# Nanobody substitutions at a thiol peroxidase interface

The target is a thiol peroxidase from Gammaproteobacteria: MAVFTFNGNQYNTNGELPAIGTQTPKFVLTHSDLSNARLSDYAGKKVILNIFHTLDIPLCPDFEQKFHKAFEYRKDAIVLVITNDLPFAHRHLCCADVCDHVITLSMMKNRKFARDYGVLIEDGPLKGLMARSIVVVDEVGKVIFKQQVPDIVREPDYAEVLDALKD

The starting binder is a nanobody: QVQLQESGGGLVQPGGSLRLSCAASGRNFSNYLMSWFRQAPGKEREFVAVAGPRDGGTFYADSVQGRFTVSRDDAKNTVYLQMNSLKPEDTAVYYCAIIDPKYPGSEIDYWGQGTQVTVSA

Predicted structure:
């Protein structure tokens, strides 16, 4: 139901991001060691769900590295980088040491996450990928911030994400 | 000093079965991904199956789902690939690969030398 642009054209997702103030949908995603990851594994921390549409090296651009490295020493928040790709695929995530500062999770087992979060792209050349989005939840899983990037090839507004995390 | 030794390849008729083994030595790999890749003539190496450590489960390429089963025996430091209902399209050199889940795709990959599987009448 939500729209985004790519190369000047509008395309559709299957729905909208979870509403602020609601409990975020449950999920089971896949760690790099193929074990399951659930939101409840991170209870007691704010969680940034950083959702990527591309299979290219998503953490390679400098602005991505700066954002993700900011969480290296934080004890109150954690970043989950979520992709369609296999968790052991080559260097798709790992320019420099950025993967050391975040948790990478994959939808390799099933695509339910993309549908439940309203980010599954339903038409156009990117059909089946995820709309570039960020969802932040509080320590008990309540949504406190959401952002779908309106032009899918543009950088997200990470300053807004950081503002949402301020004490 | 790490060595990976594949075995169990060979010639088989369509519809037949083979079981591949890969015994690793030189390090304990109980915390590593144990996987199978294959390379057909003129093609790039492709993922086939992976077994995660402990309770990580298994995953398969779509082309082999339901026909192939990956398993591991950590006491023997060994990964297996049971291949059933083999098709001519499964003809390839099969490689075992051991992957450090902490550094996926970038640091340490251990590859075997490969074992040929040929499916033909």
């Amino acid at each position: 139901m939500a729209v985004f642009t790519f190369n000047g054209n509008q395309y559709n997702t299957n729905g909208e991001l979870p509403a602020i103030g609601t409990q975020t949908p449950k999920f089971v995603l896949t760690h790099s060691d193929l074990s399951n990851a659930r939101l409840s594994d991170y209870a007691g921390k704010k969680v940034i769900l950083n959702i990527f549409h591309t299979l290219d090296i998503p953490l390679c651009p400098d602005f991505e590295q700066k954002f993700h490295k900011a969480f290296e020493y934080r004890k109150d928040a954690i970043v989950l980088v979520i992709t369609n790709d296999l968790p052991f695929a080559h260097r798709h995530l790992c320019c420099a040491d950025v993967c050391d500062h975040v948790i990478t999770l994959s939808m390799m087992k099933n695509r339910k996450f993309a549908r439940d979060y309203g980010v599954l792209i339903e038409d156009g050349p990117l059909k089946g990928l995820m709309a570039r989005s960020i969802v932040v939840v509080d320590e008990v899983g309540k949504v406190i911030f959401k952002q779908q990037v309106p032009d899918i090839v543009r950088e997200p507004d990470y300053a807004e994400v950081l503002d949402a995390l301020k004490d | 000093q790490v060595q990976l030794q594949e075995s169990g390849g060979g010639l088989v008729q369509p519809g037949g079965s083979l079981r591949l083994s890969c015994a690793a030595s030189g390090r304990n790999f109980s915390n590593y991904l144990m996987s199978w890749f294959r390379q057909a003539p003129g093609k790039e190496r492709e993922f086939v199956a992976v077994a995660g450590p402990r309770d990580g489960g298994t995953f398969y390429a779509d082309s082999v789902q339901g026909r192939f089963t990956v398993s591991r025996d950590d006491a023997k430091n060994t990964v297996y690939l049971q291949m059933n209902s083999l098709k001519p399209e499964d003809t390839a050199v099969y490689y075992c690969a051991i992957i450090d889940p902490k550094y996926p795709g970038s640091e340490i990959d251990y590859w075997g030398q490969g074992t040929q599987v040929t499916v033909s009448a």

Numbering runs sequentially along each chain and follows no antibody scheme. All structures and binding effects are computational predictions, with no experimental measurements behind them.

The site combines a nonpolar patch on the target (Leu34, Leu86, Phe88 and Met108) with polar neighbors such as Ser32, Asp33 and Lys109. Binder residues Leu33, Phe47, Val50 and Ile99 gather around target Phe88, while the backbone of binder Pro101 hydrogen-bonds to target Ser32. Each mutant is made from, and compared with, the baseline: the best design up to that point.

## I99T

Binder Ile99, in CDR3, rests against target Phe88. Predicted binding falls with I99T. The mutant cannot be placed reliably on the target. Threonine keeps the branched shape but is smaller and more polar, probably a poorer partner for a phenyl ring.

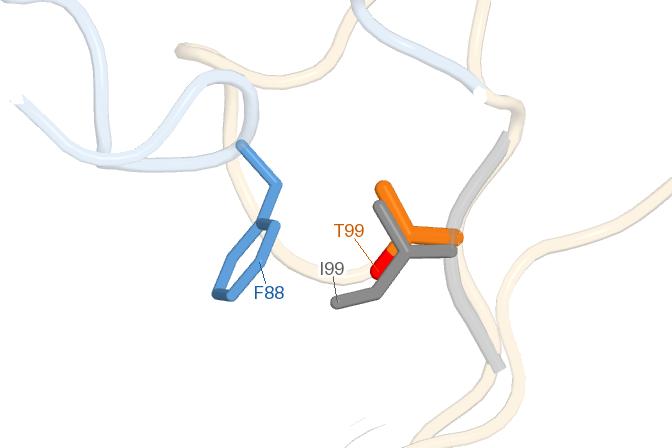
I99T overlaid on the earlier pose near target Phe88, with the old side chain gray, the new one orange and target residues blue. Each close-up shows one of several predicted models, with close polar atoms joined by dashes; the discussion ignores those that don't recur across predictions.

## L33F

Binder Leu33, in CDR1, touches target Asp33, Leu34 and Phe88. The L33F mutant is predicted to perform worse than the baseline. Its position is uncertain, but a rigid ring may not fit where leucine does.

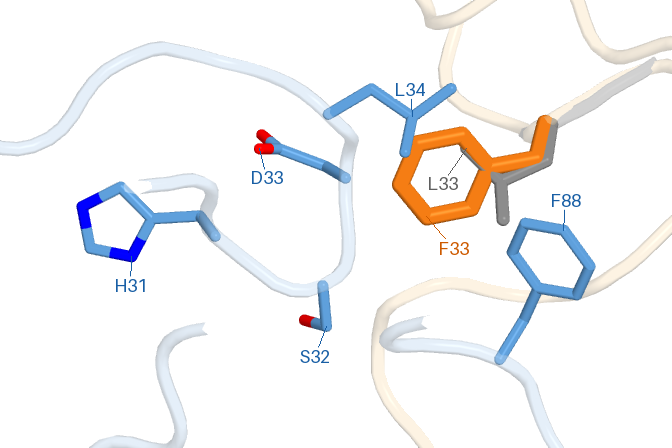
L33F overlaid on the earlier pose near target Asp33, Leu34 and Phe88.

## L33K and P104H

This mutant replaces binder Leu33 together with CDR3 Pro104, which lies against target Ser32. The pair is expected to lower affinity. No dependable binding geometry emerges, and either the charge beside target Phe88 or the loss of proline's rigidity could be responsible.

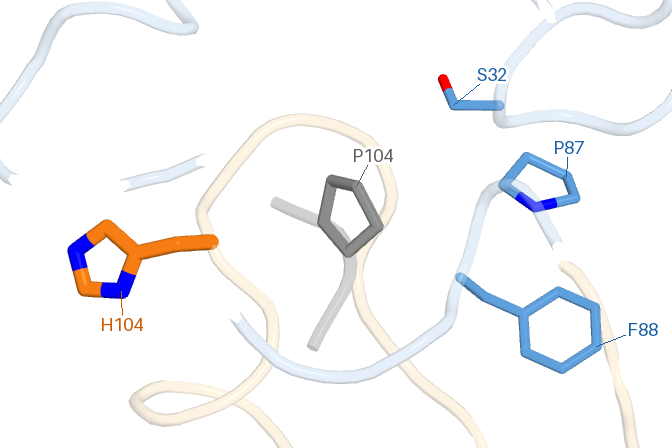
P104H overlaid on the earlier pose near target Ser32, Pro87 and Phe88.

## L33T

With L33T shortening the binder side chain that meets target Leu34 and Phe88, predicted binding is weaker. The arrangement is again unresolved. Since larger and smaller replacements both lose, leucine's particular size and nonpolar shape probably matter.

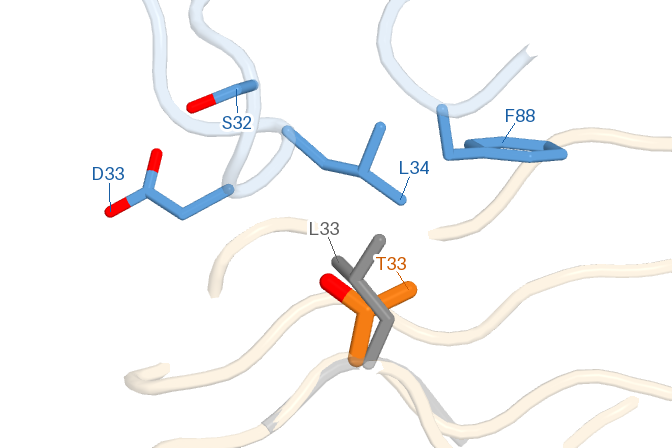
L33T overlaid on the earlier pose near target Asp33, Leu34 and Phe88.

## S106E

Binder Ser106, in CDR3, only grazes target Arg91. S106E lowers predicted binding. Glutamate could in principle pair with arginine, but the complex is too uncertain to show such a pairing or explain the loss.

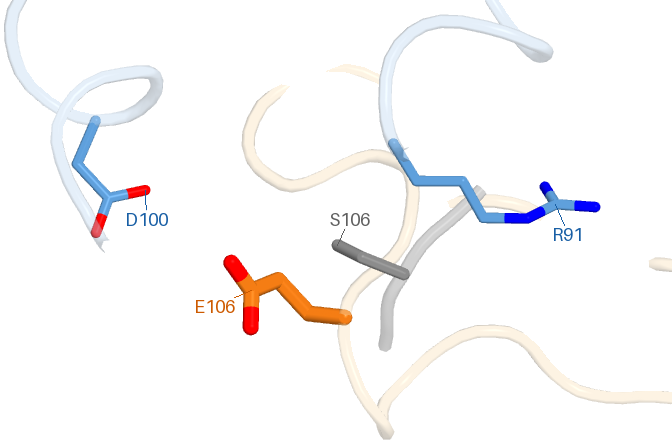
S106E beside target Arg91 and Asp100.

## G56N

Binder Gly56, in CDR2, makes slight contact with target Asp33, Leu34 and Ser35. The G56N mutant is predicted to outperform the starting design and becomes the baseline.

Asn56 hydrogen-bonds to both the backbone and side chain of target Asp33 and settles against Leu34 and Ser35. Its own backbone bonds to target Lys109. An amide can both donate and accept hydrogen bonds, which likely suits this polar edge.

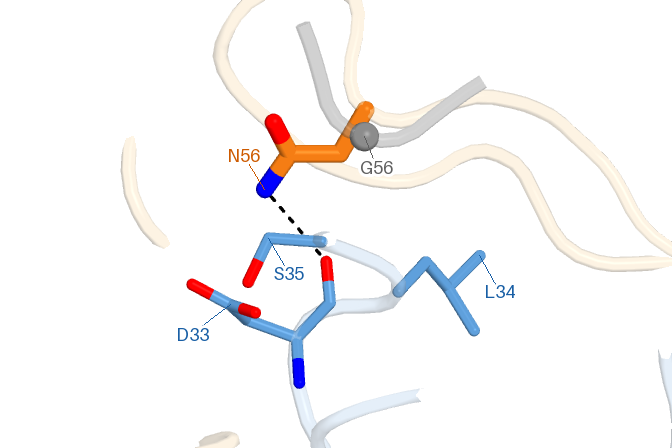
G56N beside target Asp33, Leu34 and Ser35.

## N56T and G105S

These substitutions replace the new binder asparagine and CDR3 Gly105, which brushes target His92. Together they are expected to reduce affinity.

Thr56 keeps the bond to the backbone of target Asp33 but loses those to its side chain and to Lys109. Binder Ser105 gains contact with target Arg91. The missing bonds are a plausible cause, although neither substitution is tested alone.

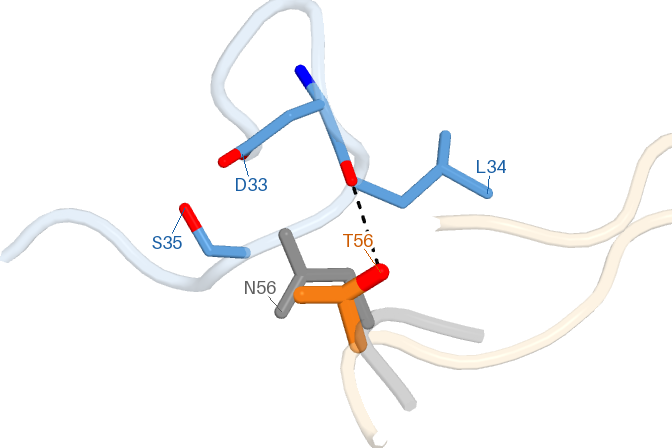
N56T beside target Asp33, Leu34 and Ser35.

## G105L

With G105L alone replacing the binder glycine near target His92, predicted binding is about the same, and the baseline is kept. Leu105 leans against target Arg91, so an added contact does not necessarily bring a net gain.

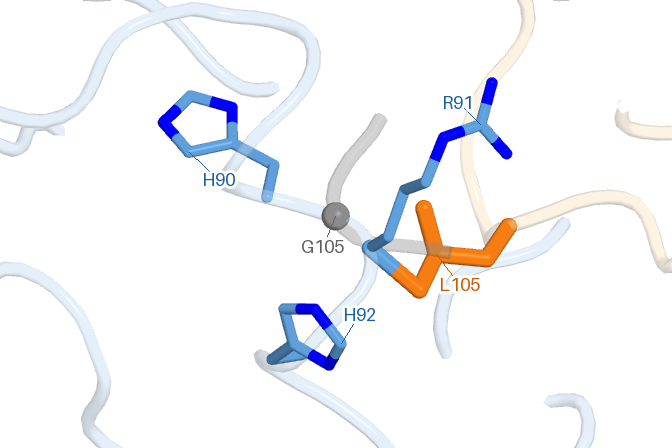
G105L near target His90, Arg91 and His92, with the old binder overlaid on the new pose.

## G57W and P104Y

Binder Gly57 skims target Leu34, and binder Pro104 now touches target Ser32 and Pro87. Predicted binding drops sharply with G57W and P104Y. The mutant has no reliable placement. Either aromatic side chain could crowd the interface or reshape its loop.

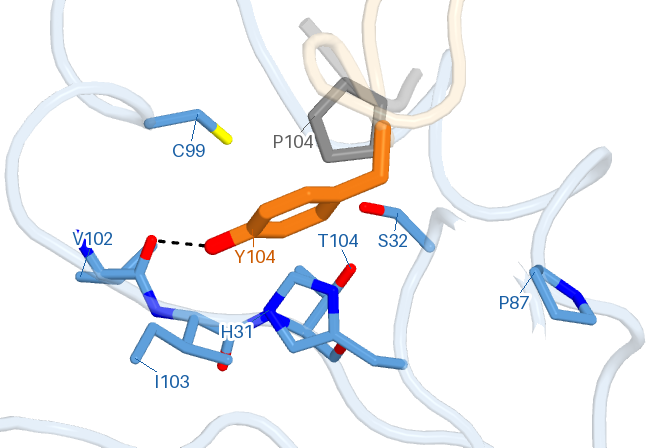
P104Y among target Ser32, Pro87, Val102 and Thr104.

## V50I

Binder Val50, in CDR2, contacts target Leu34 and Phe88. The V50I mutant is predicted to perform far worse than the baseline. Its geometry is unresolved, but so large a penalty for one extra methylene suggests there is little spare room.

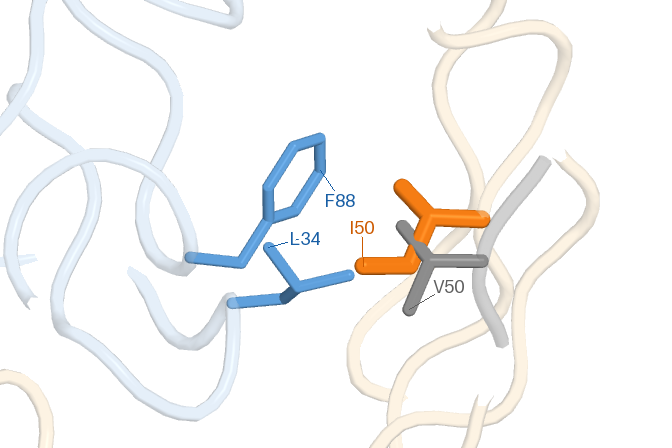
V50I beside target Leu34 and Phe88.

## F59L

Binder Phe59, in CDR2, sits against target Leu86 and Met108 in the current baseline. F59L is expected to raise affinity and is carried forward.

Leu59 keeps Met108 and touches target Pro87 and Lys109 in place of Leu86, while binder Pro53 loses contact with target Asp33. A smaller, more flexible hydrocarbon may fit this surface better while preserving its nonpolar contact.

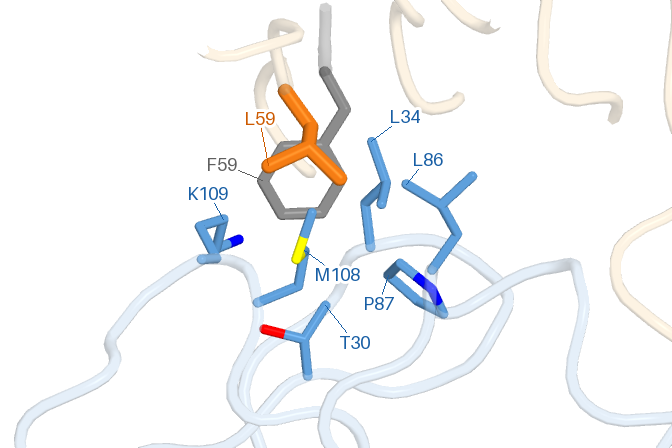
F59L among target Leu86, Pro87, Met108 and Lys109.

## N56H

With N56H replacing the binder amide that bonds to target Asp33, predicted binding is much weaker. The complex is poorly defined. Histidine can form hydrogen bonds, but its bulkier ring probably cannot reproduce asparagine's geometry.

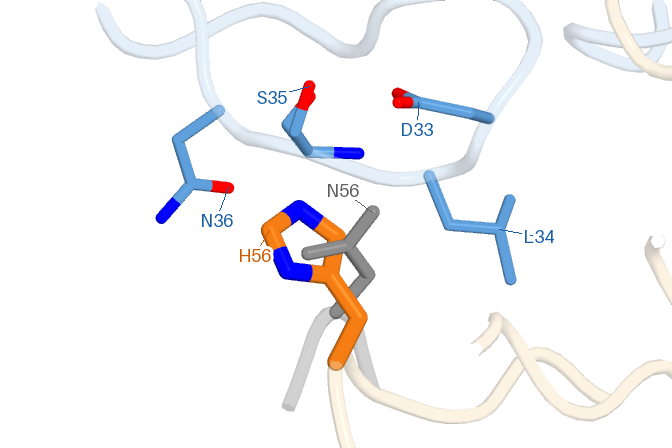
N56H overlaid on the earlier pose near target Asp33, Leu34 and Ser35.

## L33R

Binder Leu33 still touches target Asp33, Leu34 and Phe88. L33R brings a steep fall in predicted binding. No trustworthy arrangement results. Despite the nearby aspartate, this position appears to need a good nonpolar fit more than a complementary charge.

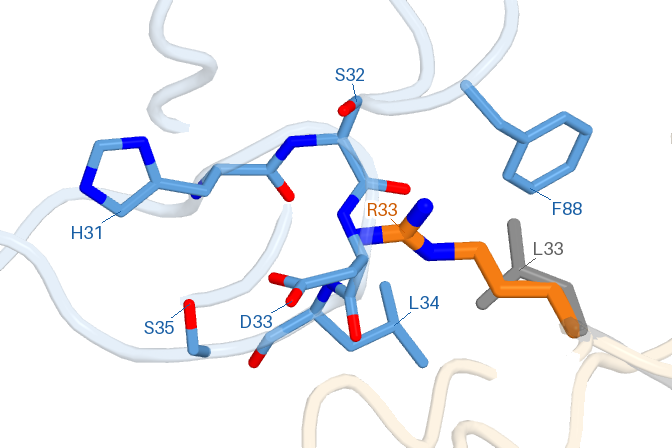
L33R overlaid on the earlier pose near target Asp33, Leu34 and Phe88.

## L59K

Binder Leu59 lies against target Pro87, Met108 and Lys109. The L59K mutant is predicted to fare far worse than the baseline. Its placement is uncertain, but a positive charge would plausibly be unwelcome beside nonpolar groups and another lysine.

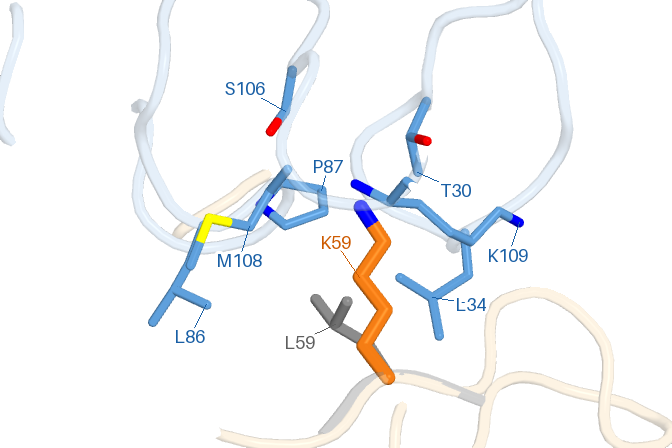
L59K overlaid on the earlier pose near target Pro87, Met108 and Lys109.

## Y103Q and G105P

In CDR3, binder Tyr103 has no consistent target contact, and Gly105 now just reaches target Arg91. Y103Q and G105P together are expected to increase affinity, and both enter the baseline.

Gln103 hydrogen-bonds to target Thr104, and Pro105 nestles against target His90 and Arg91. Binder Asp109, itself unchanged, gains a salt bridge to Arg91. Proline may steady the loop while glutamine supplies a polar anchor, but their contributions cannot be separated.

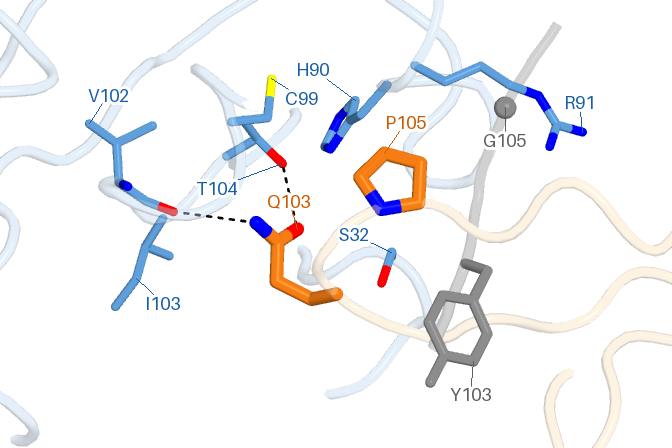
Y103Q and G105P near target His90, Arg91 and Thr104, with the old binder overlaid on the new pose.

## N56D and L59G

Binder Asn56 bonds to target Asp33, while binder Leu59 covers target Pro87, Met108 and Lys109. With N56D and L59G in place, predicted binding is much weaker. No clear pose is obtained. Aspartate could repel Asp33, and glycine removes a nonpolar side chain, so either might account for the loss.

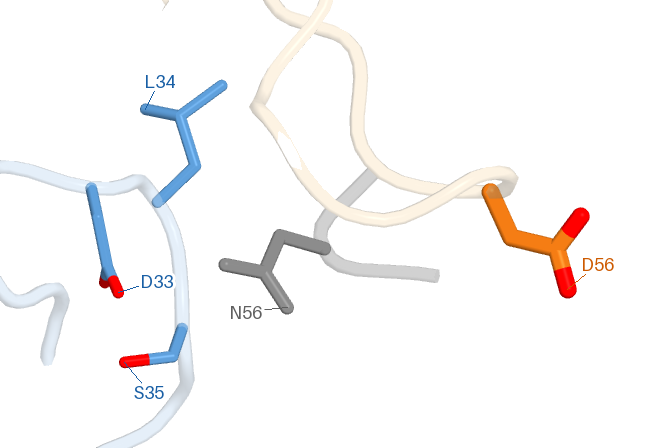
N56D overlaid on the earlier pose near target Asp33, Leu34 and Ser35.

## P105I and S106Y

Binder Pro105 touches target His90 and Arg91, and the backbone of binder Ser106 now bonds to Arg91. Predicted binding falls steeply with P105I and S106Y. The mutant cannot be positioned with confidence. Leucine was tolerated at 105 in an earlier baseline, so bulk there is not a sufficient explanation; losing proline's constraint or adding tyrosine may disturb the loop.

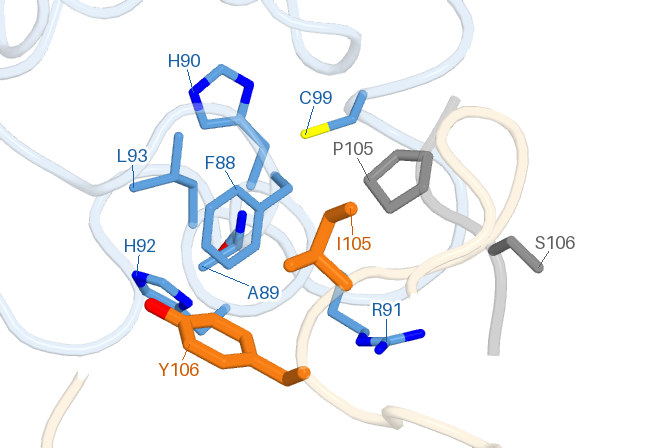
P105I and S106Y overlaid on the earlier pose near target His90, Arg91 and His92.

## K102Y and P104H

Binder Lys102 lightly touches target Ser32, and binder Pro104 now rests on target Asp100. The mutant carrying K102Y and P104H is predicted to perform worse than the baseline.

Tyr102 contacts and hydrogen-bonds to target Asp33, and binder Pro101 gains contact with target Ser32. However, His104 has no lasting contact, and binder Gln103 loses its bond to target Thr104. A shift in the loop may cost more than the new contacts return.

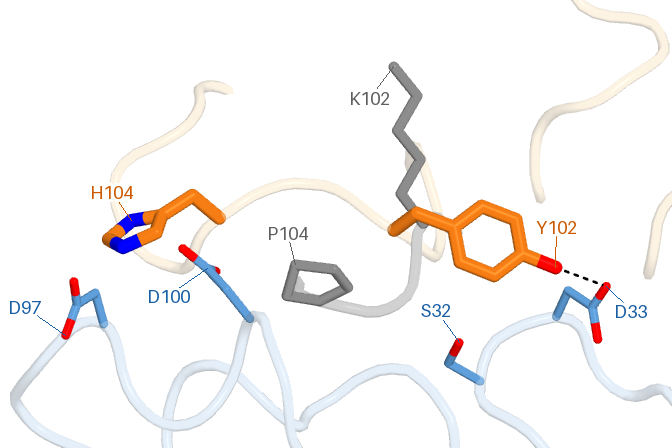
K102Y and P104H near target Ser32, Asp33 and Asp100, with the old binder overlaid on the new pose.

## The resulting design

The best design carries G56N, F59L, Y103Q and G105P: QVQLQESGGGLVQPGGSLRLSCAASGRNFSNYLMSWFRQAPGKEREFVAVAGPRDNGTLYADSVQGRFTVSRDDAKNTVYLQMNSLKPEDTAVYYCAIIDPKQPPSEIDYWGQGTQVTVSA

It is predicted to bind far better than the starting nanobody, with moderate confidence in the modelled interface.

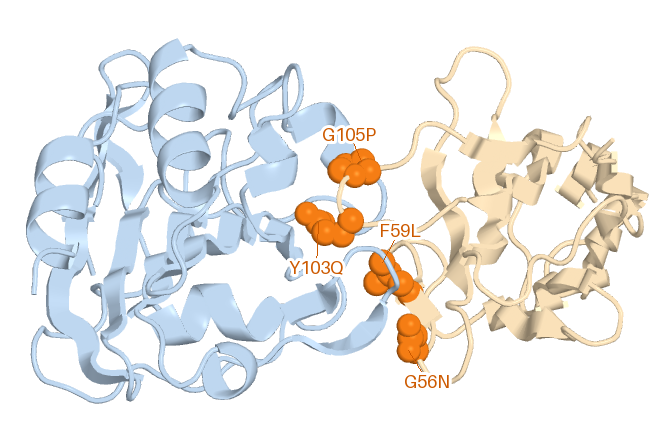
The final complex, with the target pale blue, the binder pale orange and side chains that differ from the start as orange spheres.

## What this target wants from a binder

The predictions favor a closely fitted nonpolar cluster around target Phe88 and Leu34. Binder Leu33, Val50 and Ile99 form it with framework Phe37 and Phe47. Every replacement tried at 33, 50 and 99 loses ground, even a conservative one. Nearby, binder position 59 does best with leucine against target Pro87, Met108 and Lys109.

At the polar rim, the models favor a neutral amide at binder 56 for target Asp33, and the combination of binder Gln103 and Pro105 facing target Thr104, His90 and Arg91. The final model also pairs binder Arg54, Asp62 and Asp109 with target Asp33, Arg111 and Arg91, respectively, though these salt bridges are not tested by substitution.

The predictions argue against charge at binder 33 or 59, extra bulk at 50, and glutamate at 106. They also lean toward keeping binder Pro104 and Ser106 over aromatic replacements, although that evidence comes only from double mutants.